# Nanobody variants against a bacterial glyoxalase family protein

Target, a bacterial glyoxalase family protein: MTKIDHVAMYVEDLEKTRDFFIKYFHATSNEGYHNQTTHFRSYFLSFEGGARLEIMNKRSVVINRLKQEATGYIHIAFSVGNKEKVDALTSLLKKDGYEVVSRPRTTGDGYYESCIVGVEENLIEITE

Starting nanobody, numbered sequentially: QVQLQESGGGLVQAGGSLRLSCAASGTTVSLYRMGWYRQAPGKEREFVATILRIGILTYADSVKGRFTISRDNAKNTVYLQMNSLKPEDTAVYYCAVARFGGSRNEEFYDYWGQGTQVTVSS

Here is the predicted structure of the unmutated complex.
Amino acid sequence: MTKIDHVAMYVEDLEKTRDFFIKYFHATSNEGYHNQTTHFRSYFLSFEGGARLEIMNKRSVVINRLKQEATGYIHIAFSVGNKEKVDALTSLLKKDGYEVVSRPRTTGDGYYESCIVGVEENLIEITE
Amino acid sequence: QVQLQESGGGLVQAGGSLRLSCAASGTTVSLYRMGWYRQAPGKEREFVATILRIGILTYADSVKGRFTISRDNAKNTVYLQMNSLKPEDTAVYYCAVARFGGSRNEEFYDYWGQGTQVTVSS
């Protein structure tokens, strides 16, 4: 059976990114990996099922300079269980100063979701 | 070294306009969240406006429709156009950059300018 084992992203600040997902999405982090020769560092973040999120850094990473929609992966969506939890998490993130791109609503294709700008300006969808 | 230099403050009559500038060195204004904050005498510093790396703009409710944040990447400069100024807009205005944060809360801003005084007379 083929399934997504994990998705991966480079970030500038591993610990702040890890702590963001722990705080808002209840992630569990492994102890991390550090290649002392290459300065590659990573954490695997696990959730209550589904694929893991790998966050990575090394000295050569650069800020994504694209400001428009570009081809490639665009966001990660998290299922949080129900509409009330979508509303609550979106409100908490807004209160904590994160921008809400789309307020919770039922999309044209039938999903109840919101979209926010999370840590390091990564787009995150919150769905039931 | 990251340095932010605000300019454009001054004394203006109510209803008037000012444009503040924040010239940056040691960082690139198009790559990070940039923000404007203000502090009136005896009050806590408060959020005014922010522009995200990805281009989203957010304003405090008290300034929506009157203030516009923008940036000029060629000049490495962020602006705050302030129209329809009111006496309650009187404050020191600060420019700030957040290199790693995803939030507009002050603790995520790494570097702050020295501030420029805006005084709005009635």
């Amino acid at each position: 059976m083929t399934k997504i084992d994990h998705v991966a992203m480079y970030v500038e600040d591993l610990e702040k990114t890890r702590d963001f997902f722990i705080k808002y999405f209840h992630a569990t982090s492994n102890e991390g990996y550090h290649n002392q020769t290459t300065h590659f560092r990573s954490y695997f973040l696990s959730f209550e099922g589904g694929a893991r999120l790998e966050i990575m850094n090394k000295r050569s990473v650069v800020i994504n300079r694209l400001k428009q929609e570009a081809t490639g992966y665009i966001h990660i969506a998290f299922s949080v269980g129900n509409k009330e939890k979508v509303d609550a998490l979106t409100s908490l993130l807004k209160k904590d100063g994160y921008e809400v791109v789309s307020r919770p609503r039922t999309t044209g294709d039938g999903y109840y979701e919101s979209c926010i700008v999370g840590v390091e300006e990564n787009l995150i969808e919150i769905t039931e | 070294q990251v340095q932010l230099q605000e300019s454009g403050g001054g004394l203006v009559q109510a209803g008037g306009s000012l444009r503040l500038s924040c010239a940056a060195s040691g960082t690139t204004v198009s790559l990070y969240r940039m923000g404007w904050y203000r502090q009136a005498p005896g009050k806590e510093r408060e959020f005014v406006a922010t522009i995200l790396r990805i281009g989203i703009l957010t304003y405090a409710d008290s300034v929506k429709g009157r203030f516009t944040i923008s940036r000029d990447n060629a000049k490495n400069t962020v602006y705050l156009q302030m129209n329809s100024l009111k006496p309650e807009d009187t404050a020191v205005y600060y420019c700030a950059v957040a290199r790693f944060g995803g939030s507009r809360n002050e603790e995520f801003y790494d570097y702050w300018g020295q501030g420029t005084q805006v005084t709005v007379s009635s």

All structures and binding effects described here are computer predictions, not measurements.

## p.Leu52Phe and p.Ser103Thr

The starting nanobody is the first template, the design being modified. Its Leu52 (CDR2) packs against target Glu99, Val117 and Glu121. Its Ser103 (CDR3) hydrogen-bonds to the target's Asp96 backbone and rests on Gly97 and Tyr98. After p.Leu52Phe and p.Ser103Thr, the binder is predicted to bind far more loosely. No reliable pose emerges. Both swaps add bulk, so either may crowd its site.

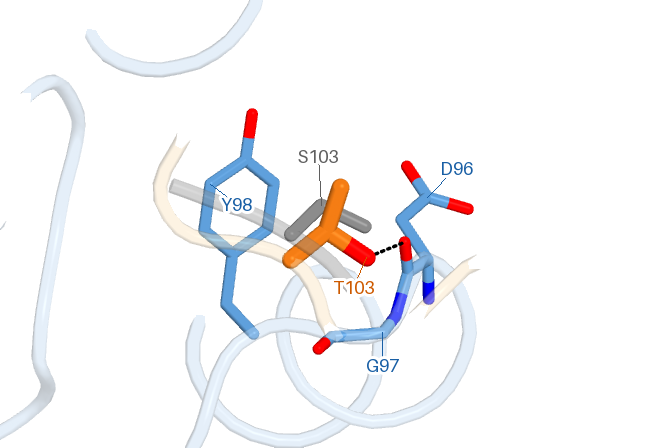
Close-up of p.Ser103Thr by target Asp96, Gly97 and Tyr98, with the old side chain gray, the new one orange and target residues blue. Throughout, dashed lines are the polar contacts of just the one model drawn; the text follows the consensus of the predictions, so the two can differ.

## p.Thr58Ser and p.Arg104Tyr

Binder Thr58 (CDR2) hydrogen-bonds to target Glu99, while Arg104 (CDR3) lies against target Gly97, bonded backbone to backbone. With these swaps, predicted binding deteriorates. Ser58 touches Glu99 without the hydrogen bond, and Tyr104 keeps the Gly97 contacts. The lost bond or the lost positive charge near Glu99 could be responsible.

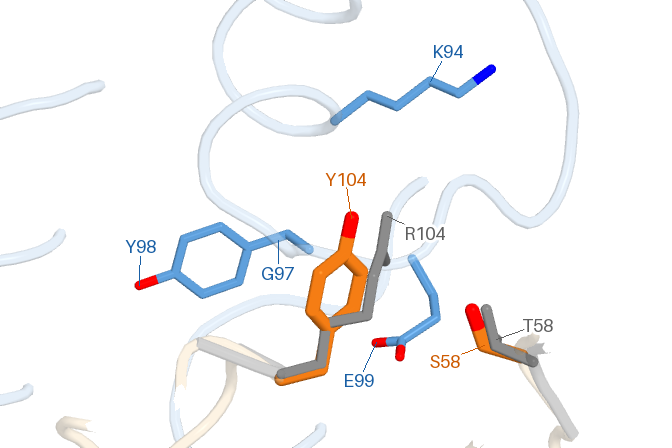
Close-up of p.Thr58Ser and p.Arg104Tyr with target Lys94, Gly97, Tyr98 and Glu99.

## p.Gly101Ser

Binder Gly101 (CDR3) only grazes target Glu120. The p.Gly101Ser variant is expected to be about as effective a binder as the template. Serine makes the same faint contact, apparently fitting without contributing, and the template stays unchanged.

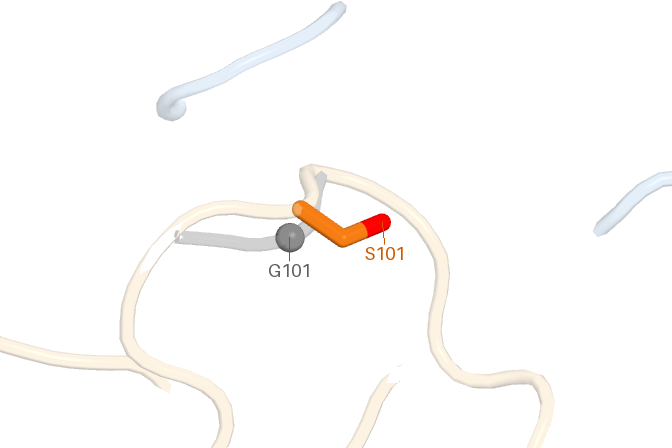
Close-up of p.Gly101Ser, with no target residue near enough to be drawn.

## p.Thr28Glu and p.Gly101Ser

Binder Thr28 (CDR1) has no lasting target contact, and Gly101 grazes target Glu120. After p.Thr28Glu and p.Gly101Ser, the binder is predicted to bind tighter, and this variant becomes the template. Glu28 forms a salt bridge with target Arg65, and binder Arg104 gains one with target Glu99. Ser101 only brushes target Tyr98 and Gly118 to Glu120. Since the serine alone is neutral, the new charge at position 28 probably drives the gain.

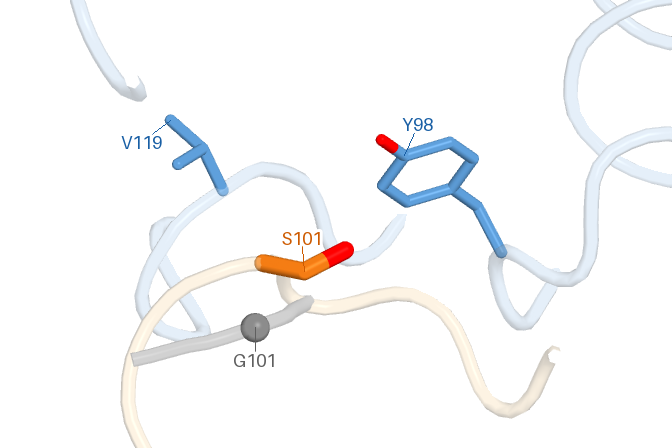
Close-up of p.Gly101Ser with target Tyr98 and Val119.

## p.Glu28Tyr

Binder Glu28 pairs with target Arg65. With p.Glu28Tyr, computed binding declines relative to the template. The uncharged tyrosine scarcely reaches Arg65, which suggests that this position contributes through charge rather than size.

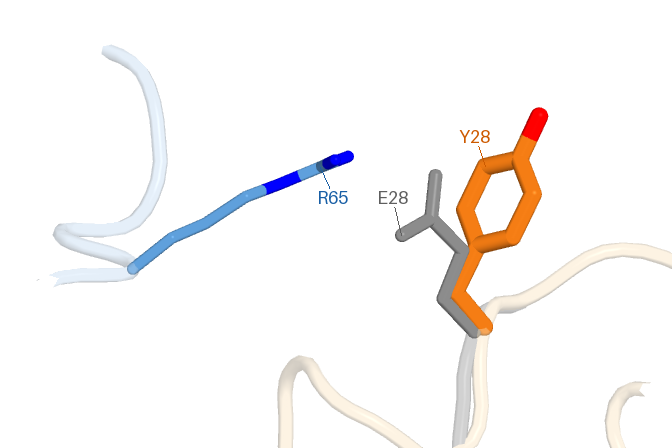
Close-up of p.Glu28Tyr with target Arg65.

## p.Ile54Arg

Binder Ile54 (CDR2) rests on target Gln68, and its backbone hydrogen-bonds to Gln68 and Glu121. The p.Ile54Arg variant is a stronger binder in the prediction and becomes the template. Arg54 lies along target Leu66, Glu121 and Leu123, keeps the bond to Glu121 and adds another to that residue's backbone. Binder Arg53 trades its packing and salt bridge with Glu121 for packing on target Arg65 and Leu66. Arginine probably suits the site because its long stem covers nonpolar surface while its tip donates hydrogen bonds.

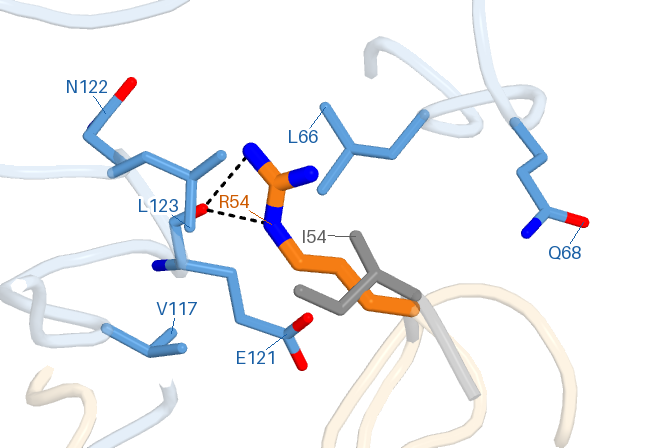
Close-up of p.Ile54Arg with target Leu66, Gln68, Val117, Glu121 and Leu123.

## p.Leu31Ile and p.Gly102Asn

Binder Leu31 (CDR1) packs against target Ile63 and Arg65. Gly102 (CDR3) skims target Gly97 to Glu99 and Val117 to Glu120. After p.Leu31Ile and p.Gly102Asn, the binder is expected to bind more loosely. Ile31 keeps both contacts and Asn102 hydrogen-bonds to target Tyr98, but binder Tyr32 loses its hold on target Glu12 as other contacts shuffle. A side chain at position 102 may shift the fit, although neither swap is isolated.

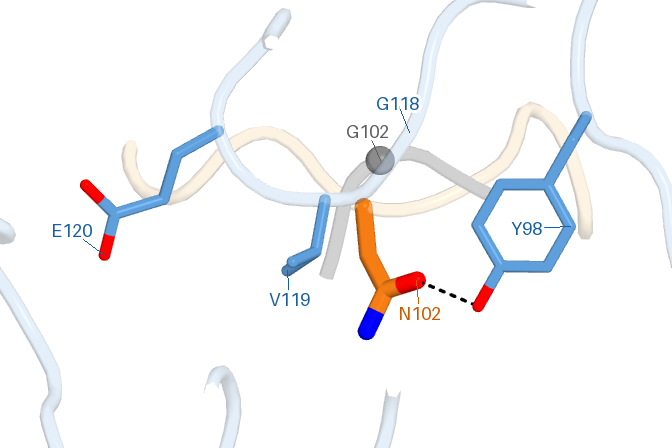
Close-up of p.Gly102Asn with target Tyr98, Gly118, Val119 and Glu120.

## p.Leu52Asn and p.Gly102Tyr

Binder Leu52 sits on target Glu99, Val117 and Glu121, and Gly102 lightly touches the same region. With this pair, predicted binding deteriorates sharply, leaving no dependable pose. Asparagine puts a polar group against nonpolar Val117, and tyrosine needs much more room than glycine. Either could disrupt the interface.

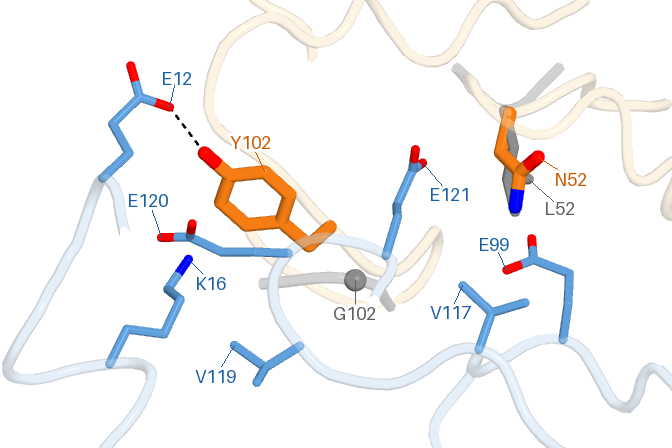
Close-up of p.Leu52Asn and p.Gly102Tyr with target Glu99, Val117 and Val119 to Glu121.

## p.Tyr32Asn and p.Arg53His

Binder Tyr32 (CDR1) hydrogen-bonds to target Glu12 and packs against it and Ile63. Arg53 (CDR2) lies on target Arg65 and Leu66, bonding to the Asn64 backbone and, through its own backbone, to Glu121. The p.Tyr32Asn and p.Arg53His variant is predicted to be a much weaker binder. Its placement is uncertain. Both replacements are shorter and may fall short of the original partners.

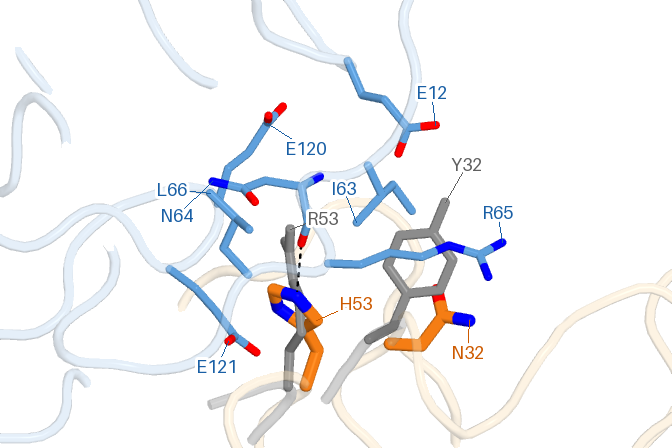
Close-up of p.Tyr32Asn and p.Arg53His with target Glu12, Ile63 to Leu66 and Glu121.

## p.Leu31Tyr

Binder Leu31 contacts target Ile63 and Arg65. After p.Leu31Tyr, the modelled binder holds on more loosely. Tyr31 retains only Ile63, so a large, flat ring seems to fit this spot less well than leucine.

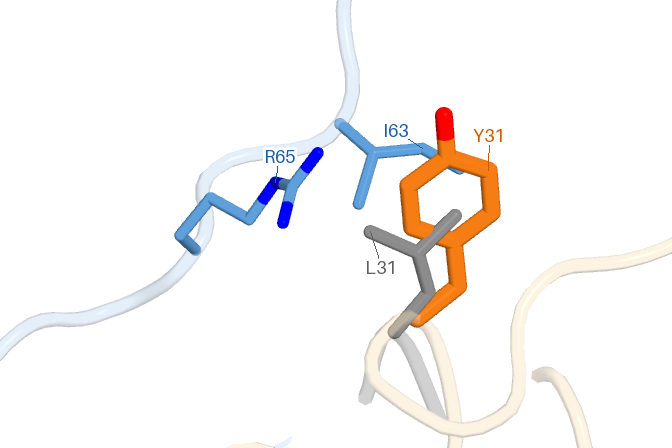
Close-up of p.Leu31Tyr with target Ile63 and Arg65.

## p.Ser101Thr and p.Asn105Tyr

Binder Ser101 brushes the target around Val119, and Asn105 (CDR3) hydrogen-bonds to the target's Asp96 backbone. With both swaps, computed binding falls steeply, and no pose is trustworthy. Tyrosine may be too long to reproduce asparagine's bond, or threonine's extra methyl group may crowd the loop.

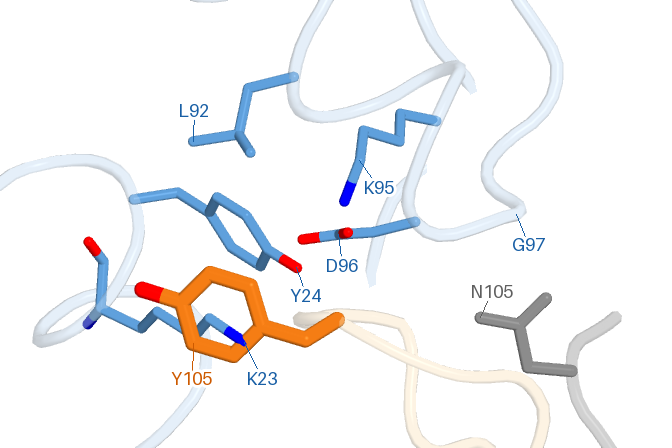
Close-up of p.Asn105Tyr, laid onto the template's pose, with target Lys23, Tyr24, Leu92 and Lys95 to Gly97.

## p.Ser103Thr and p.Asn105Thr

Binder Ser103 and Asn105 both bond to the target's Asp96 backbone, with Ser103 also resting on Gly97 and Tyr98. The double threonine variant is expected to be a far weaker binder than the template. Thr103 keeps its bond and adds one to the Gly97 backbone, but Thr105 barely reaches the target. Binder Phe100 loses its backbone bond to target Glu120, and Tyr32 its packing on target Glu12. Branching close to the backbone may distort CDR3, though the swaps cannot be separated.

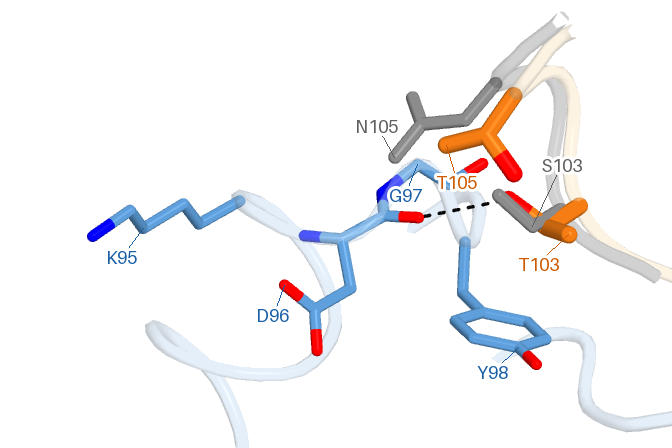
Close-up of p.Ser103Thr and p.Asn105Thr with target Lys95 to Tyr98.

## p.Arg53Met

Binder Arg53 bonds to the target's Asn64 backbone and Glu121, and lies on Arg65 and Leu66. After p.Arg53Met, the binder is predicted to bind less tightly. Met53 keeps the backbone bond to Glu121 and settles on target Lys67 and Glu121, but the Asn64 bond disappears, and binder Arg54 leaves target Leu66. Length alone appears insufficient without arginine's charged, hydrogen-bonding tip.

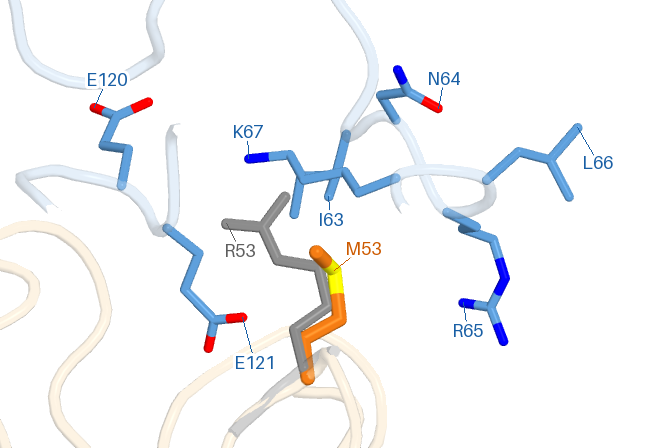
Close-up of p.Arg53Met with target Ile63 to Lys67, Glu120 and Glu121.

## p.Leu31Glu and p.Gly102Pro

Binder Leu31 packs against target Ile63 and Arg65, while Gly102 skims the surface around target Tyr98 and Val119. With these swaps, predicted binding worsens greatly. Glu31 touches only Ile63 and forms no salt bridge with Arg65. Pro102 presses on Tyr98 and Val119, but hydrogen bonds from binder Thr58 to target Glu99 and binder Phe100 to target Glu120 vanish. Poorer packing at 31 and a stiffened CDR3 are both plausible causes.

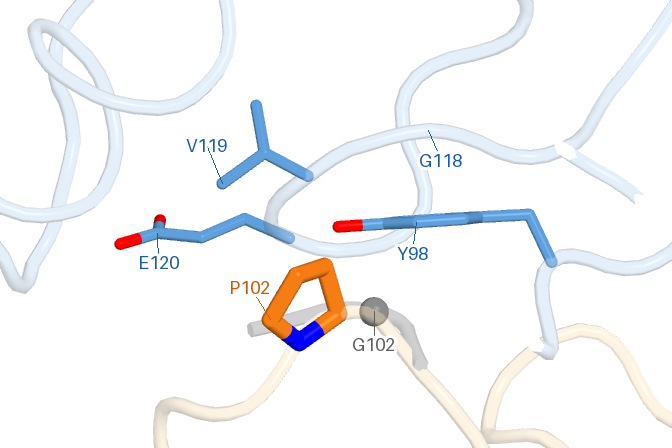
Close-up of p.Gly102Pro with target Tyr98, Gly118, Val119 and Glu120.

## p.Arg53Leu and p.Arg99Tyr

Binder Arg53 engages target Asn64 to Leu66 and Glu121, whereas binder Arg99 (CDR3) only grazes target Glu12. The p.Arg53Leu and p.Arg99Tyr variant is computed to be a much poorer binder. It has no convincing pose. Leucine, like methionine, cannot supply the Asn64 bond, and removing two positive charges near acidic target residues may compound the loss.

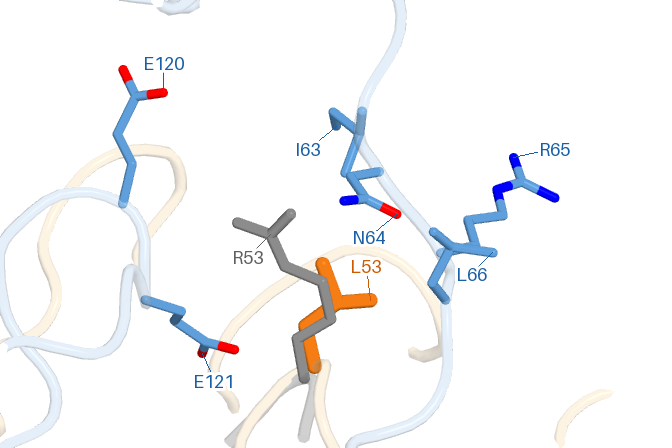
Close-up of p.Arg53Leu with target Ile63 to Leu66, Glu120 and Glu121.

## p.Phe100Tyr

Binder Phe100 (CDR3) packs against target Glu12, Asp13 and Lys16 and shares a backbone bond with Glu120. After p.Phe100Tyr, the binder is predicted to bind about as before. Tyr100 reproduces these contacts, although binder Tyr32 slips off target Ile63. The added hydroxyl seems to offer nothing, and the template keeps phenylalanine.

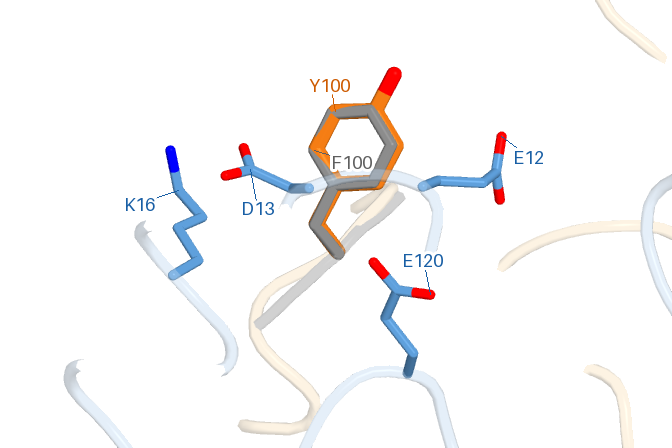
Close-up of p.Phe100Tyr with target Glu12, Asp13, Lys16 and Glu120.

## p.Tyr32Arg and p.Leu52Ile

Binder Tyr32 bonds to target Glu12 and touches Ile63, while Leu52 sits on target Glu99, Val117 and Glu121. With this pair, predicted binding improves, and the variant becomes the template. Arg32 forms a salt bridge with Glu12, and Ile52 retains leucine's partners. Binder Arg53 gains packing on target Ile63 and Glu121, and Arg54 on Val117. The hydrogen bonds of binder Thr58 and Phe100 are lost, as is Phe100's contact with Glu12. The charge pair and closer CDR2 packing may outweigh these losses, but neither swap can be credited alone.

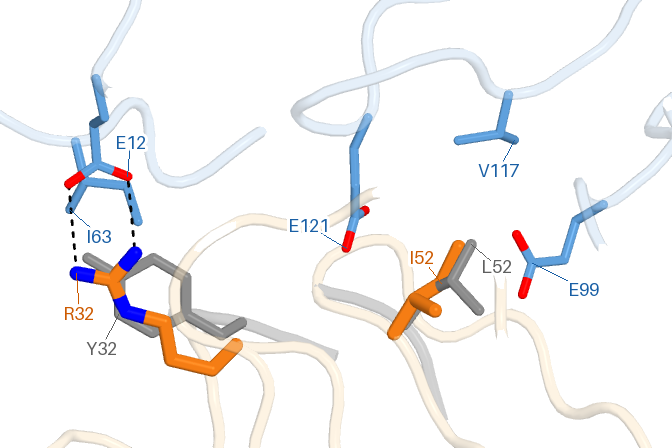
Close-up of p.Tyr32Arg and p.Leu52Ile with target Glu12, Ile63, Glu99, Val117 and Glu121.

## p.Arg54Asn and p.Arg104Tyr

Binder Arg54 spans target Leu66, Val117, Glu121 and Leu123, hydrogen-bonding to Glu121. Binder Arg104 lies against target Gly97, bonded backbone to backbone. The p.Arg54Asn and p.Arg104Tyr variant is expected to be a far weaker binder. Asn54 only brushes target Gln68 and Glu121, while Tyr104 keeps the Gly97 contacts. Binder Ile52 leaves target Glu99, and Ser101 picks up target Glu121. The lost reach at 54 is a likely cause, although tyrosine at 104 may contribute.

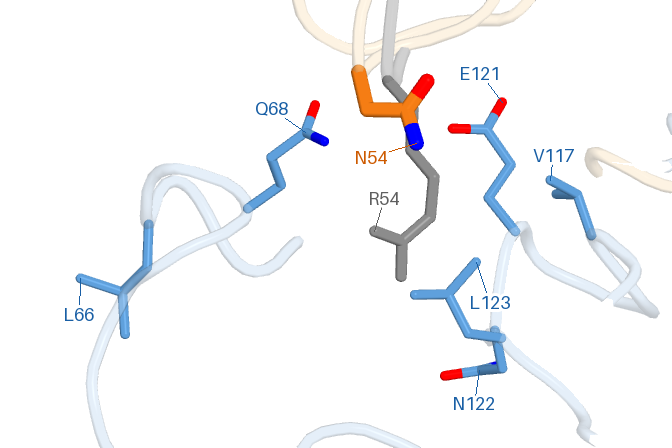
Close-up of p.Arg54Asn with target Leu66, Gln68, Val117, Glu121 and Leu123.

## Final design

The best design carries p.Thr28Glu, p.Tyr32Arg, p.Leu52Ile, p.Ile54Arg and p.Gly101Ser. It is predicted to bind far better than the starting nanobody, with a confidently modelled interface.

Final sequence: QVQLQESGGGLVQAGGSLRLSCAASGTEVSLRRMGWYRQAPGKEREFVATIIRRGILTYADSVKGRFTISRDNAKNTVYLQMNSLKPEDTAVYYCAVARFSGSRNEEFYDYWGQGTQVTVSS

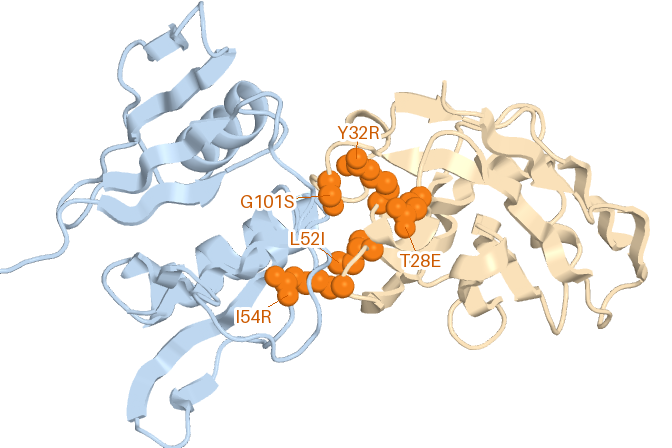
The final complex, with the target pale blue, the binder pale orange and side chains that differ from the start as orange spheres.

## What the target wants from a binder

In CDR1, the predictions favor complementary charges: binder Glu28 against target Arg65, Arg32 against target Glu12, and the untested Arg33 against target Glu99. Position 31 does best as leucine, on target Ile63 and Arg65.

In CDR2, they favor a branched aliphatic residue at 52, over target Val117, followed by two arginines. Binder Arg53 reaches the target's Asn64 and Glu120 backbones, and Arg54 covers target Leu66, Val117 and Leu123 while bonding to Glu121. Shorter or uncharged replacements for these arginines are disfavored.

In CDR3, they favor an aromatic ring at 100, beside target Asp13 and Lys16, then a small residue at 101 and glycine at 102. Binder Ser103, Arg104 and Asn105 hold the target backbone at Asp96 and Gly97. Added bulk or branching at 101 to 103, and replacement of 104 or 105, generally appear best avoided, with serine at 101 the tolerated exception. That advice is less certain, because the unfavorable CDR3 swaps all come in pairs with other changes.